Side-chain replacements in a minibinder against MobB

An arginine, flanked by a proline and a phenylalanine, sits in a loop near the C-terminus of our target, the MobB domain of a bacterial molybdopterin-guanine dinucleotide biosynthesis protein. Every structure and binding effect described here is computed, and none has been measured.

Target sequence: MNSAVLDDMLSLSRTTGHGAIFGFAGYSGSGKTTLAEKLIDYFYQKNIEIAVVKHAHHNFEADHEGKDSYRLRVAGSRQVLVSSVTRSALFTENRSEEEPSLKSLLSRLEPARLVLVEGFKKEFIPKLEIWQKSNQSPLLYLQDETILAMVTDDDILDLPIPRFHLNEIQKIADFIISTVGIKF

Starting binder, 67 residues: MERYFLVLDGILDPDGNPVIAAQALKDGNIVSNVREPDGRTRAEIVSPEEDPELYAELEAALEEAAR

A model of the two together, with the target as the first chain:
């Protein structure tokens, strides 16, 4: 890979104050969230604090009718911050016709050593593709130059990028670290 | 963009498995695909500290291809 192109993929972290940004691509049911969970746990055990941005379905609801946060949002509050001793949640209504950009979402997060991004398939960030033959879905790496490796338990003929198995969490984490250049 | 592996021939890992492709990573390590005896491929991260002889061979191949 041309190092200048990789540096361009890595530029979003510099402009948003994060150490690195790394994405996951794959169709629903590919195992994308499961891999992200295992990687987060692996990094947590190594004392590497991870943040996550996830592109959700159009009708996403994090709270529901009957919750105080829901009632306050429906009454007209654009933002509701709910906090306890153990956790906080900020609900923000997206009232423009355009979805928030990944850059704007990253700017809302406190700085992290690594941000894992699930979705946002058009963004120019380094990514892994998670793929299973049984889903009969297209191979995204063929159309997306930012996909730098494949995670699959199935064989792909003539794969021109690194291939990992889903259970190789340490190797996948090491690849991410080496790709983005994070020192630990 | 040229994101693909450099295809290799004639390089073996310490276990005698063919290393069929490689690419340099930002931190100086090299990622490779190795052909296993069952015909499947797996990626390996090759570092100069852990695998100095293989690393040197892969680095030379990548430098030759870049000329």
């Amino acid at each position: 890979m041309n190092s200048a192109v990789l540096d361009d993929m890595l530029s979003l972290s510099r402009t948003t104050g994060h150490g690195a940004i790394f994405g996951f691509a794959g169709y629903s049911g590919s195992g994308k969230t499961t891999l992200a969970e295992k990687l987060i746990d692996y990094f947590y055990q190594k004392n590497i604090e991870i943040a996550v941005v996830k592109h959700a379905h159009h009708n996403f609801e994090a709270d529901h009718e009957g919750k105080d946060s829901y009632r306050l949002r429906v009454a007209g509050s654009r933002q509701v911050l709910v906090s306890s001793v153990t956790r906080s949640a900020l609900f923000t209504e997206n009232r423009s016709e355009e979805e928030p950009s990944l850059k704007s979402l990253l700017s809302r997060l406190e700085p992290a050593r690594l941000v894992l991004v699930e979705g946002f398939k058009k963004e120019f960030i380094p990514k892994l593709e998670i793929w299973q033959k049984s889903n009969q879905s297209p191979l995204l790496y063929l159309q997306d130059e930012t996909i730098l490796a494949m995670v699959t338990d199935d064989d792909i003929l003539d794969l021109p990028i690194p291939r990992f198995h889903l259970n190789e969490i340490q190797k996948i984490a090491d690849f991410i670290i080496s790709t983005v250049g994070i020192k630990f | 963009m040229e994101r693909y592996f450099l295809v290799l021939d004639g390089i073996l890992d310490p276990d005698g498995n063919p290393v069929i492709a490689a690419q340099a990573l930002k931190d100086g390590n090299i990622v490779s695909n190795v052909r296993e005896p069952d015909g499947r491929t797996r990626a390996e991260i090759v570092s100069p500290e852990e695998d100095p002889e293989l690393y040197a061979e892969l680095e030379a191949a990548l430098e030759e291809a870049a000329r």

The starting binder is the current lead, and the model cannot place it reliably on the target. The first design, M1L+R3I, therefore changes loop residues with no known partners. If it is applied, predicted binding goes down. The placement stays uncertain, so contacts offer no explanation.

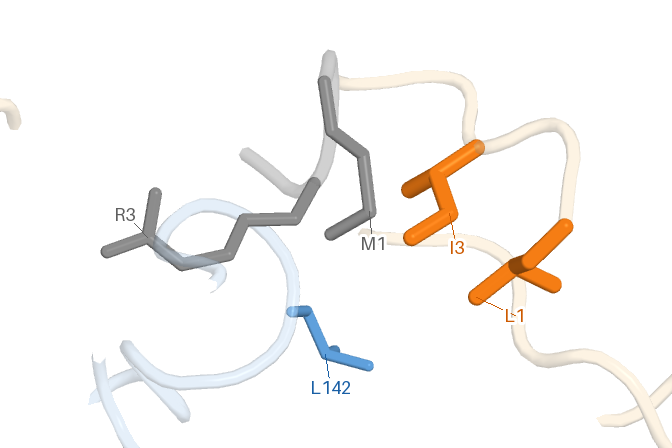
M1L+R3I near target Leu142, with the old binder overlaid on the new pose, old side chains gray, new ones orange and target residues blue. Each close-up shows one of several predicted models, with close polar atoms joined by dashes; the text follows the consensus of the predictions, so the two can differ.

D27Q+R40Q removes charges from a binder loop and the third strand, neither with established contacts. Following it, the target is predicted to be bound worse than by the current lead. The glutamines bring no dependable pose.

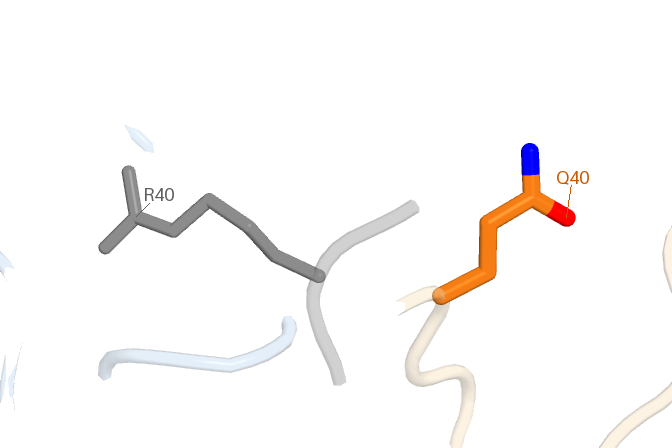
R40Q, old binder overlaid on the new pose, with no target residue close enough to draw.

Q23Y+L25Q alters the binder's first strand, whose partners are also unknown. Predicted affinity turns out lower, again without a trustworthy structure to interpret.

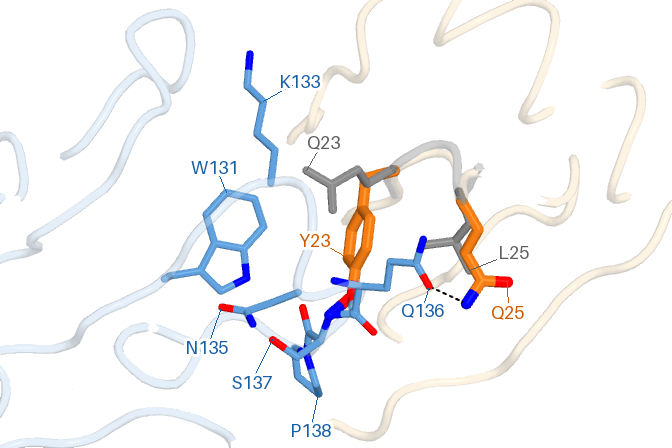
Q23Y+L25Q, old binder overlaid on the new pose, near target Trp131, Lys133 and Gln136.

R3F+D27A swaps charged loop residues, still unplaced, for nonpolar ones. With these replacements, modelled binding goes down, and the docking remains unresolved.

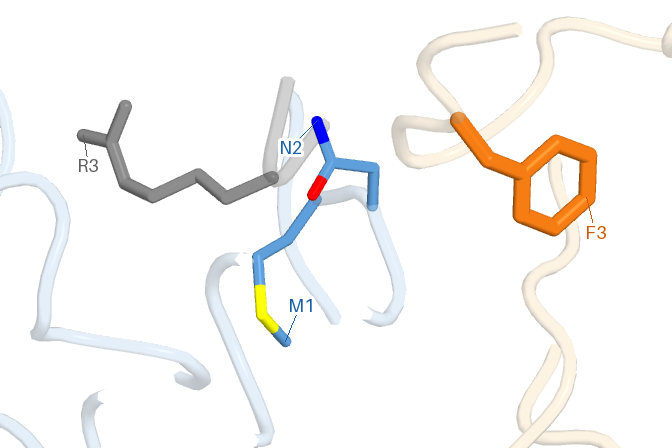
R3F, old binder overlaid on the new pose, near target Met1 and Asn2.

L25F+E44T changes the first and third strands, where no contacts can yet be assigned. The target is expected to be held less well than by the current lead. Neither new side chain has an identifiable partner.

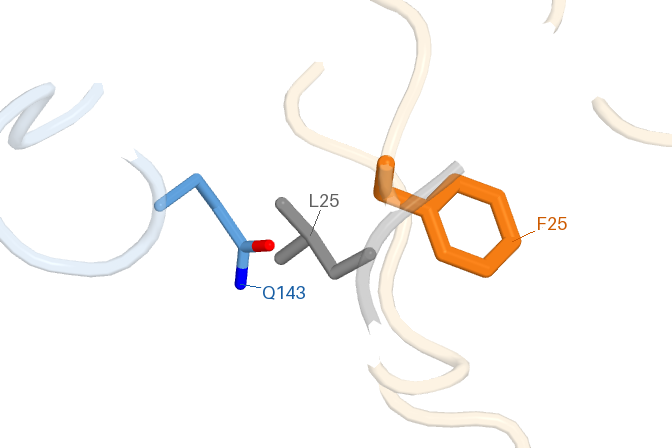
L25F, old binder overlaid on the new pose, near target Gln143.

F5G+L25M removes a ring from a binder loop and makes a strand side chain more flexible, both without known contacts. Computed affinity comes out lower, for reasons the uncertain pose cannot reveal.

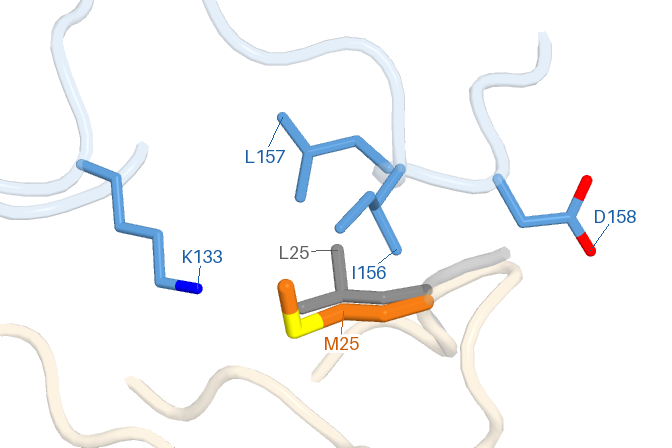
L25M, old binder overlaid on the new pose, near target Lys133, Ile156, Leu157 and Asp158.

Y4R replaces binder Tyr4, another loop residue with no assigned partner. If it is applied, predicted binding goes up, and this becomes the current lead. A credible pose appears, with Arg4 against target Met1. That modest contact hardly explains the change, so losing the tyrosine may matter as much as gaining the arginine.

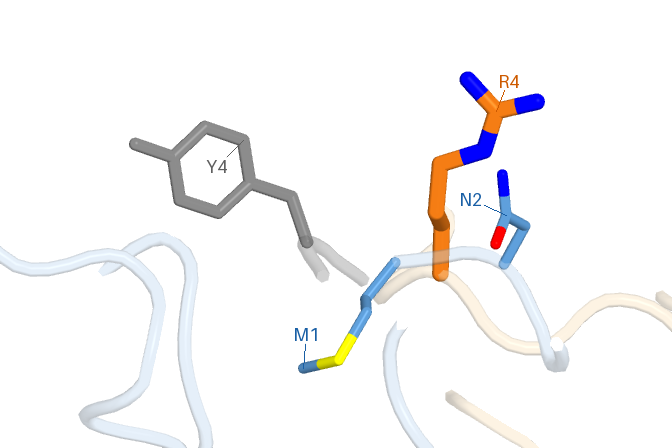
Y4R, old binder overlaid on the new pose, near target Met1 and Asn2.

Next is D27Y+N33Y. Binder Asp27 rests on target Ser178 and hydrogen-bonds to it, including backbone to backbone, while binder Asn33 bonds to the backbone of target Ile161 and Arg163. Following these replacements, the target is predicted to be bound far worse than by the current lead. The pose becomes unreliable. A small amide suits exposed backbone in a way tyrosine probably cannot, though neither replacement is tested alone.

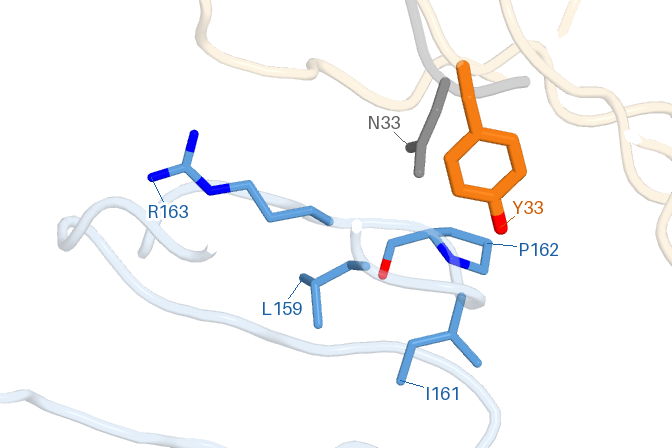
N33Y, overlaid on the earlier pose, beside target Ile161, Pro162 and Arg163.

R4P+K26P changes binder Arg4, on target Met1, and binder Lys26, which forms a salt bridge with target Asp7, touches Leu10, Val180 and Gly181, and pairs backbones with Ser178. Predicted affinity turns out higher, and both prolines are carried forward. Pro4 has no persistent partner, while Pro26 lies against target Leu6 and Thr179. Binder Arg3 gains hydrogen bonds to the backbone of target Tyr141, Asp144 and Ile147. Stiffer loops may help position that arginine, repaying the lost salt bridge.

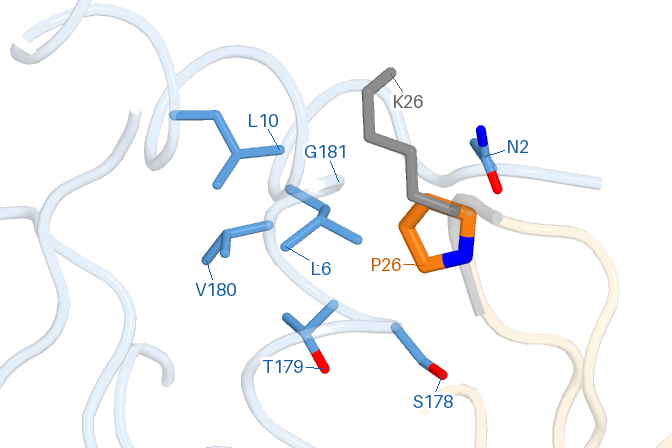
K26P among target Leu6, Leu10, Ser178 and Thr179.

F5R+T41I replaces binder Phe5, which covers target Pro160, Ile161 and Pro162, and binder Thr41, which has a backbone hydrogen bond with target Arg163. With this pair, modelled binding drops sharply. The binder shifts, Arg5 only grazes Ile161, and Ile41 has no lasting contact. Binder Met1 leaves target Glu145, and binder Arg3 loses target Tyr141 and Asp144. A charged chain is plausibly a poor substitute for a ring on this nonpolar patch.

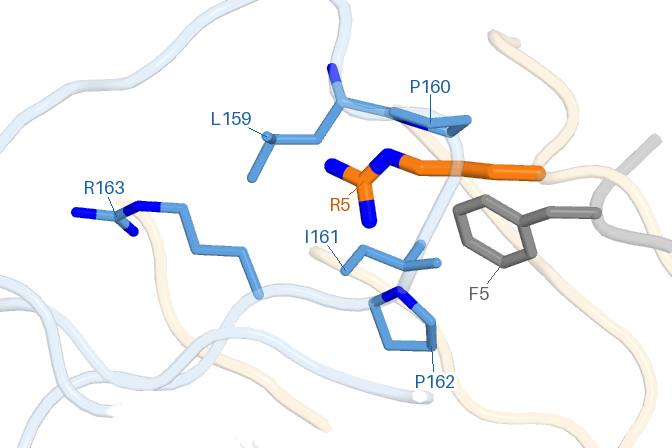
F5R beside target Pro160, Ile161 and Pro162.

In R40Y+A43L, the outgoing binder Arg40 sits near the like charge of target Arg163. Binder Ala43 nestles against target Pro162, Arg163 and Phe164, pairing backbones with Arg163. The target is expected to be bound much more weakly than by the current lead. No reliable pose survives. Leucine may hold the backbones apart, outweighing any relief of repulsion.

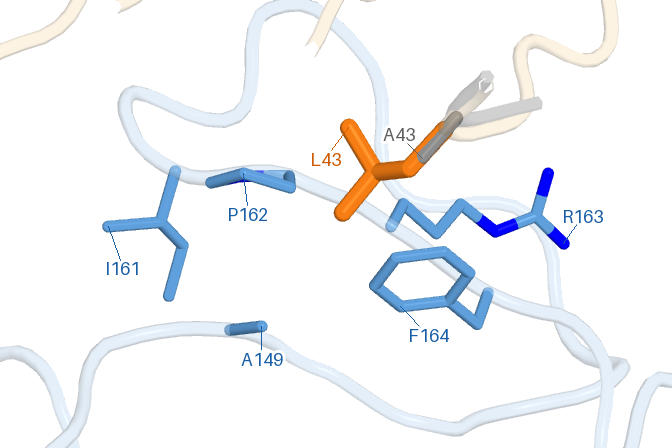
A43L, overlaid on the earlier pose, against target Pro162, Arg163 and Phe164.

M1F+V7P changes binder Met1, which touches target Glu145, and binder Val7, which has no regular partner. Computed affinity comes out higher, giving a new current lead. Phe1 spreads across target Gln143, Asp144 and Glu145, Pro7 still makes no consistent contact, and binder Ile45 reaches target Asp174. The broader ring and a stiffer loop could each contribute.

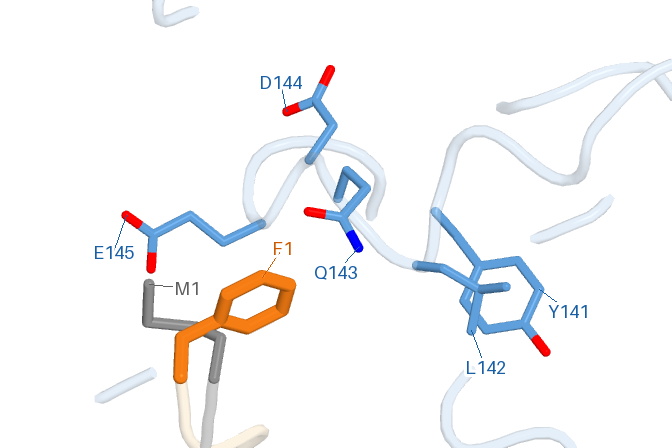
M1F alongside target Gln143, Asp144 and Glu145.

P4Y+F5R replaces binder Pro4, which by now touches target Met1, and binder Phe5, on the Pro160 to Pro162 patch. If it is applied, predicted binding falls steeply. Tyr4 finds no stable partner, Arg5 just brushes target Asp158, and binder Phe1 loses its hold on target Gln143 through Glu145. Binder Arg40 does pick up target Asp155. The binder's N-terminal segment seems to come loose, as it did with the earlier Arg5.

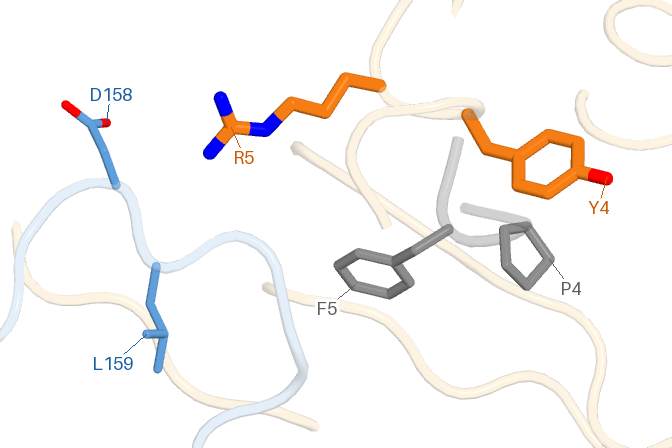
P4Y+F5R, old binder overlaid on the new pose, near target Asp158 and Leu159.

F5Y+D27E adds a hydroxyl to that same binder ring and lengthens binder Asp27, the partner of target Ser178. Following it, the target is predicted to be bound far worse than by the current lead. The binder can no longer be placed with confidence. The hydroxyl may be unwelcome on the nonpolar patch, or glutamate may overshoot the serine.

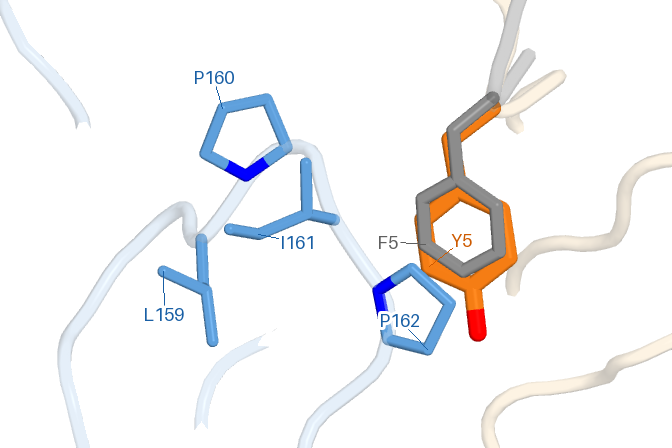
F5Y near target Leu159, Pro160, Ile161 and Pro162.

P26V+T41K removes the binder proline lying on target Leu6 and Thr179, and the threonine with a backbone bond to target Arg163. Modelled affinity turns out much lower, and the pose is lost. Valine restrains a loop less than proline, and lysine brings positive charge near Arg163, so either could be responsible.

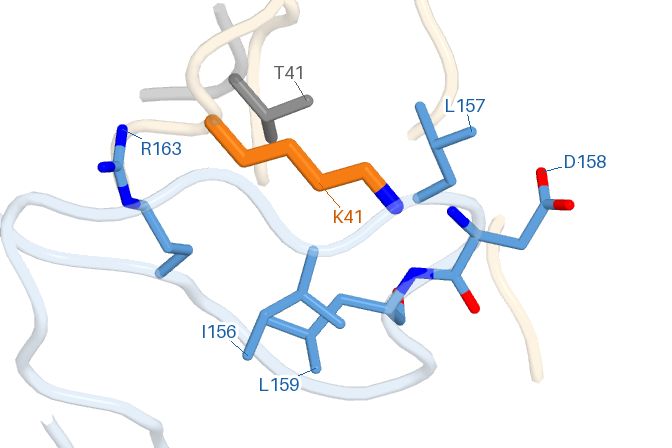
T41K, overlaid on the earlier pose, near target Asp158, Leu159 and Arg163.

P26K+A43L restores the binder's original lysine in place of the proline on target Leu6 and Thr179, and enlarges the alanine against target Pro162 through Phe164. With both applied, predicted binding goes down heavily, leaving no dependable pose. Lys26 was compatible with docking earlier, which casts more suspicion on the leucine.

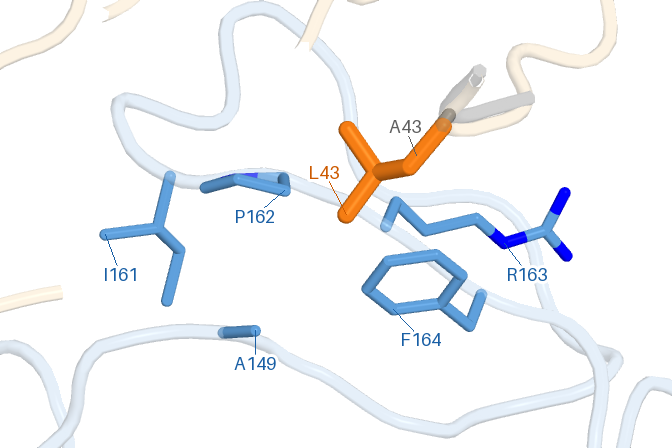
A43L, overlaid on the earlier pose, near target Ala149, Pro162, Arg163 and Phe164.

F5P+A43L changes binder Phe5 and Ala43, which share target Pro162 as a partner. The target is expected to be held far less well than by the current lead, and the placement is again uncertain. Leu43 has now accompanied a lost pose with three different companion replacements, which suggests crowding, although removing the Phe5 ring may also hurt.

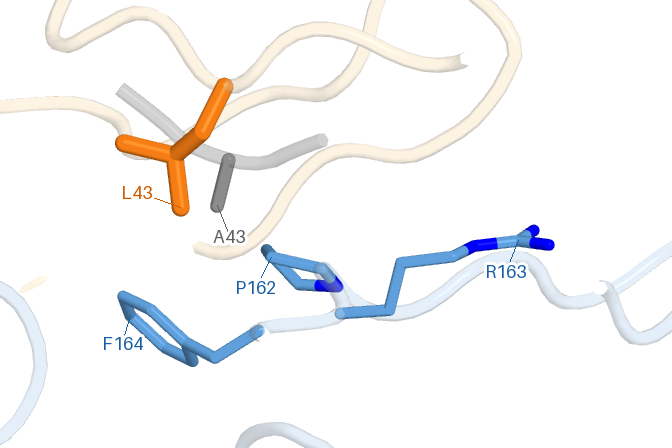
A43L beside target Pro162, Arg163 and Phe164.

D27F+R40M replaces binder Asp27, bonded to target Ser178, and binder Arg40, which now bonds to the backbone of target Asp153 but remains near Arg163. Predicted affinity turns out higher, and the pair is kept. Phe27 retains the backbone bond to Ser178 and extends its packing across Thr179, Val180 and Gly181. Met40 lies against target Asp155, and binder Ile45 gains target Phe164. Wider packing and less repulsion are both plausible causes. Since a ring fits at position 27 here, N33Y looks the likelier problem in D27Y+N33Y.

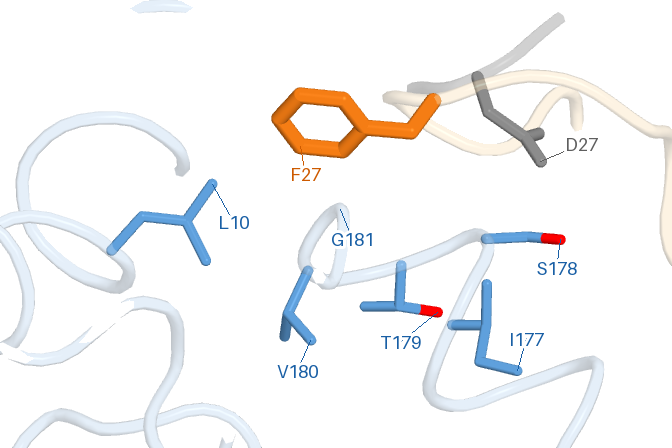
D27F against target Ser178, Thr179, Val180 and Gly181.

That design is the best overall, with a confident modelled interface and far better predicted binding than the start. It carries M1F+Y4P+V7P+K26P+D27F+R40M.

Final binder: FERPFLPLDGILDPDGNPVIAAQALPFGNIVSNVREPDGMTRAEIVSPEEDPELYAELEAALEEAAR

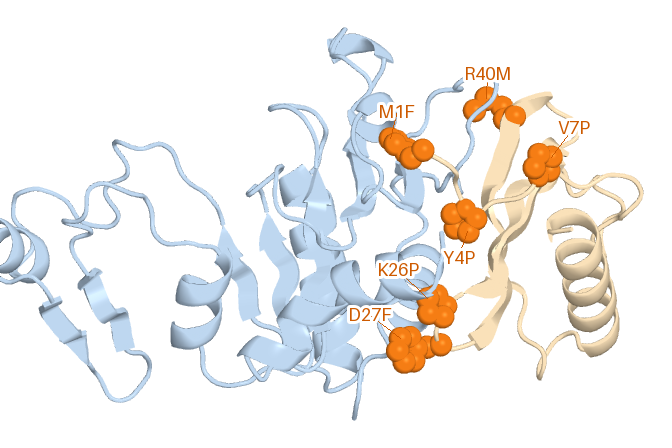
The whole final complex, target pale blue and binder pale orange, with side chains that differ from the start as orange spheres.

So what does this target want? The predictions favor close backbone pairing along target Ile161 to Phe164, with a small alanine at binder position 43, threonine at 41 and asparagine at 33. They favor phenylalanine at binder position 5 over target Pro160 to Pro162, and arginine at 3 to reach the backbone of target Tyr141, Asp144 and Ile147. Binder Leu25, Val31 and Ile45 cover target Phe175, while binder Arg42 and Glu44 form salt bridges with target Glu168 and Lys171, respectively, though none of these is tested on its own.

Around that core, the predictions favor phenylalanines at binder positions 1 and 27, prolines at 4, 7 and 26, and an uncharged methionine at 40. They argue against bulk at 33 or 43, giving up Phe5 or Thr41, tyrosine at 4, and probably positive charge near target Arg163. Nearly all replacements come in pairs, so these preferences are firmer for the combinations than for any single residue.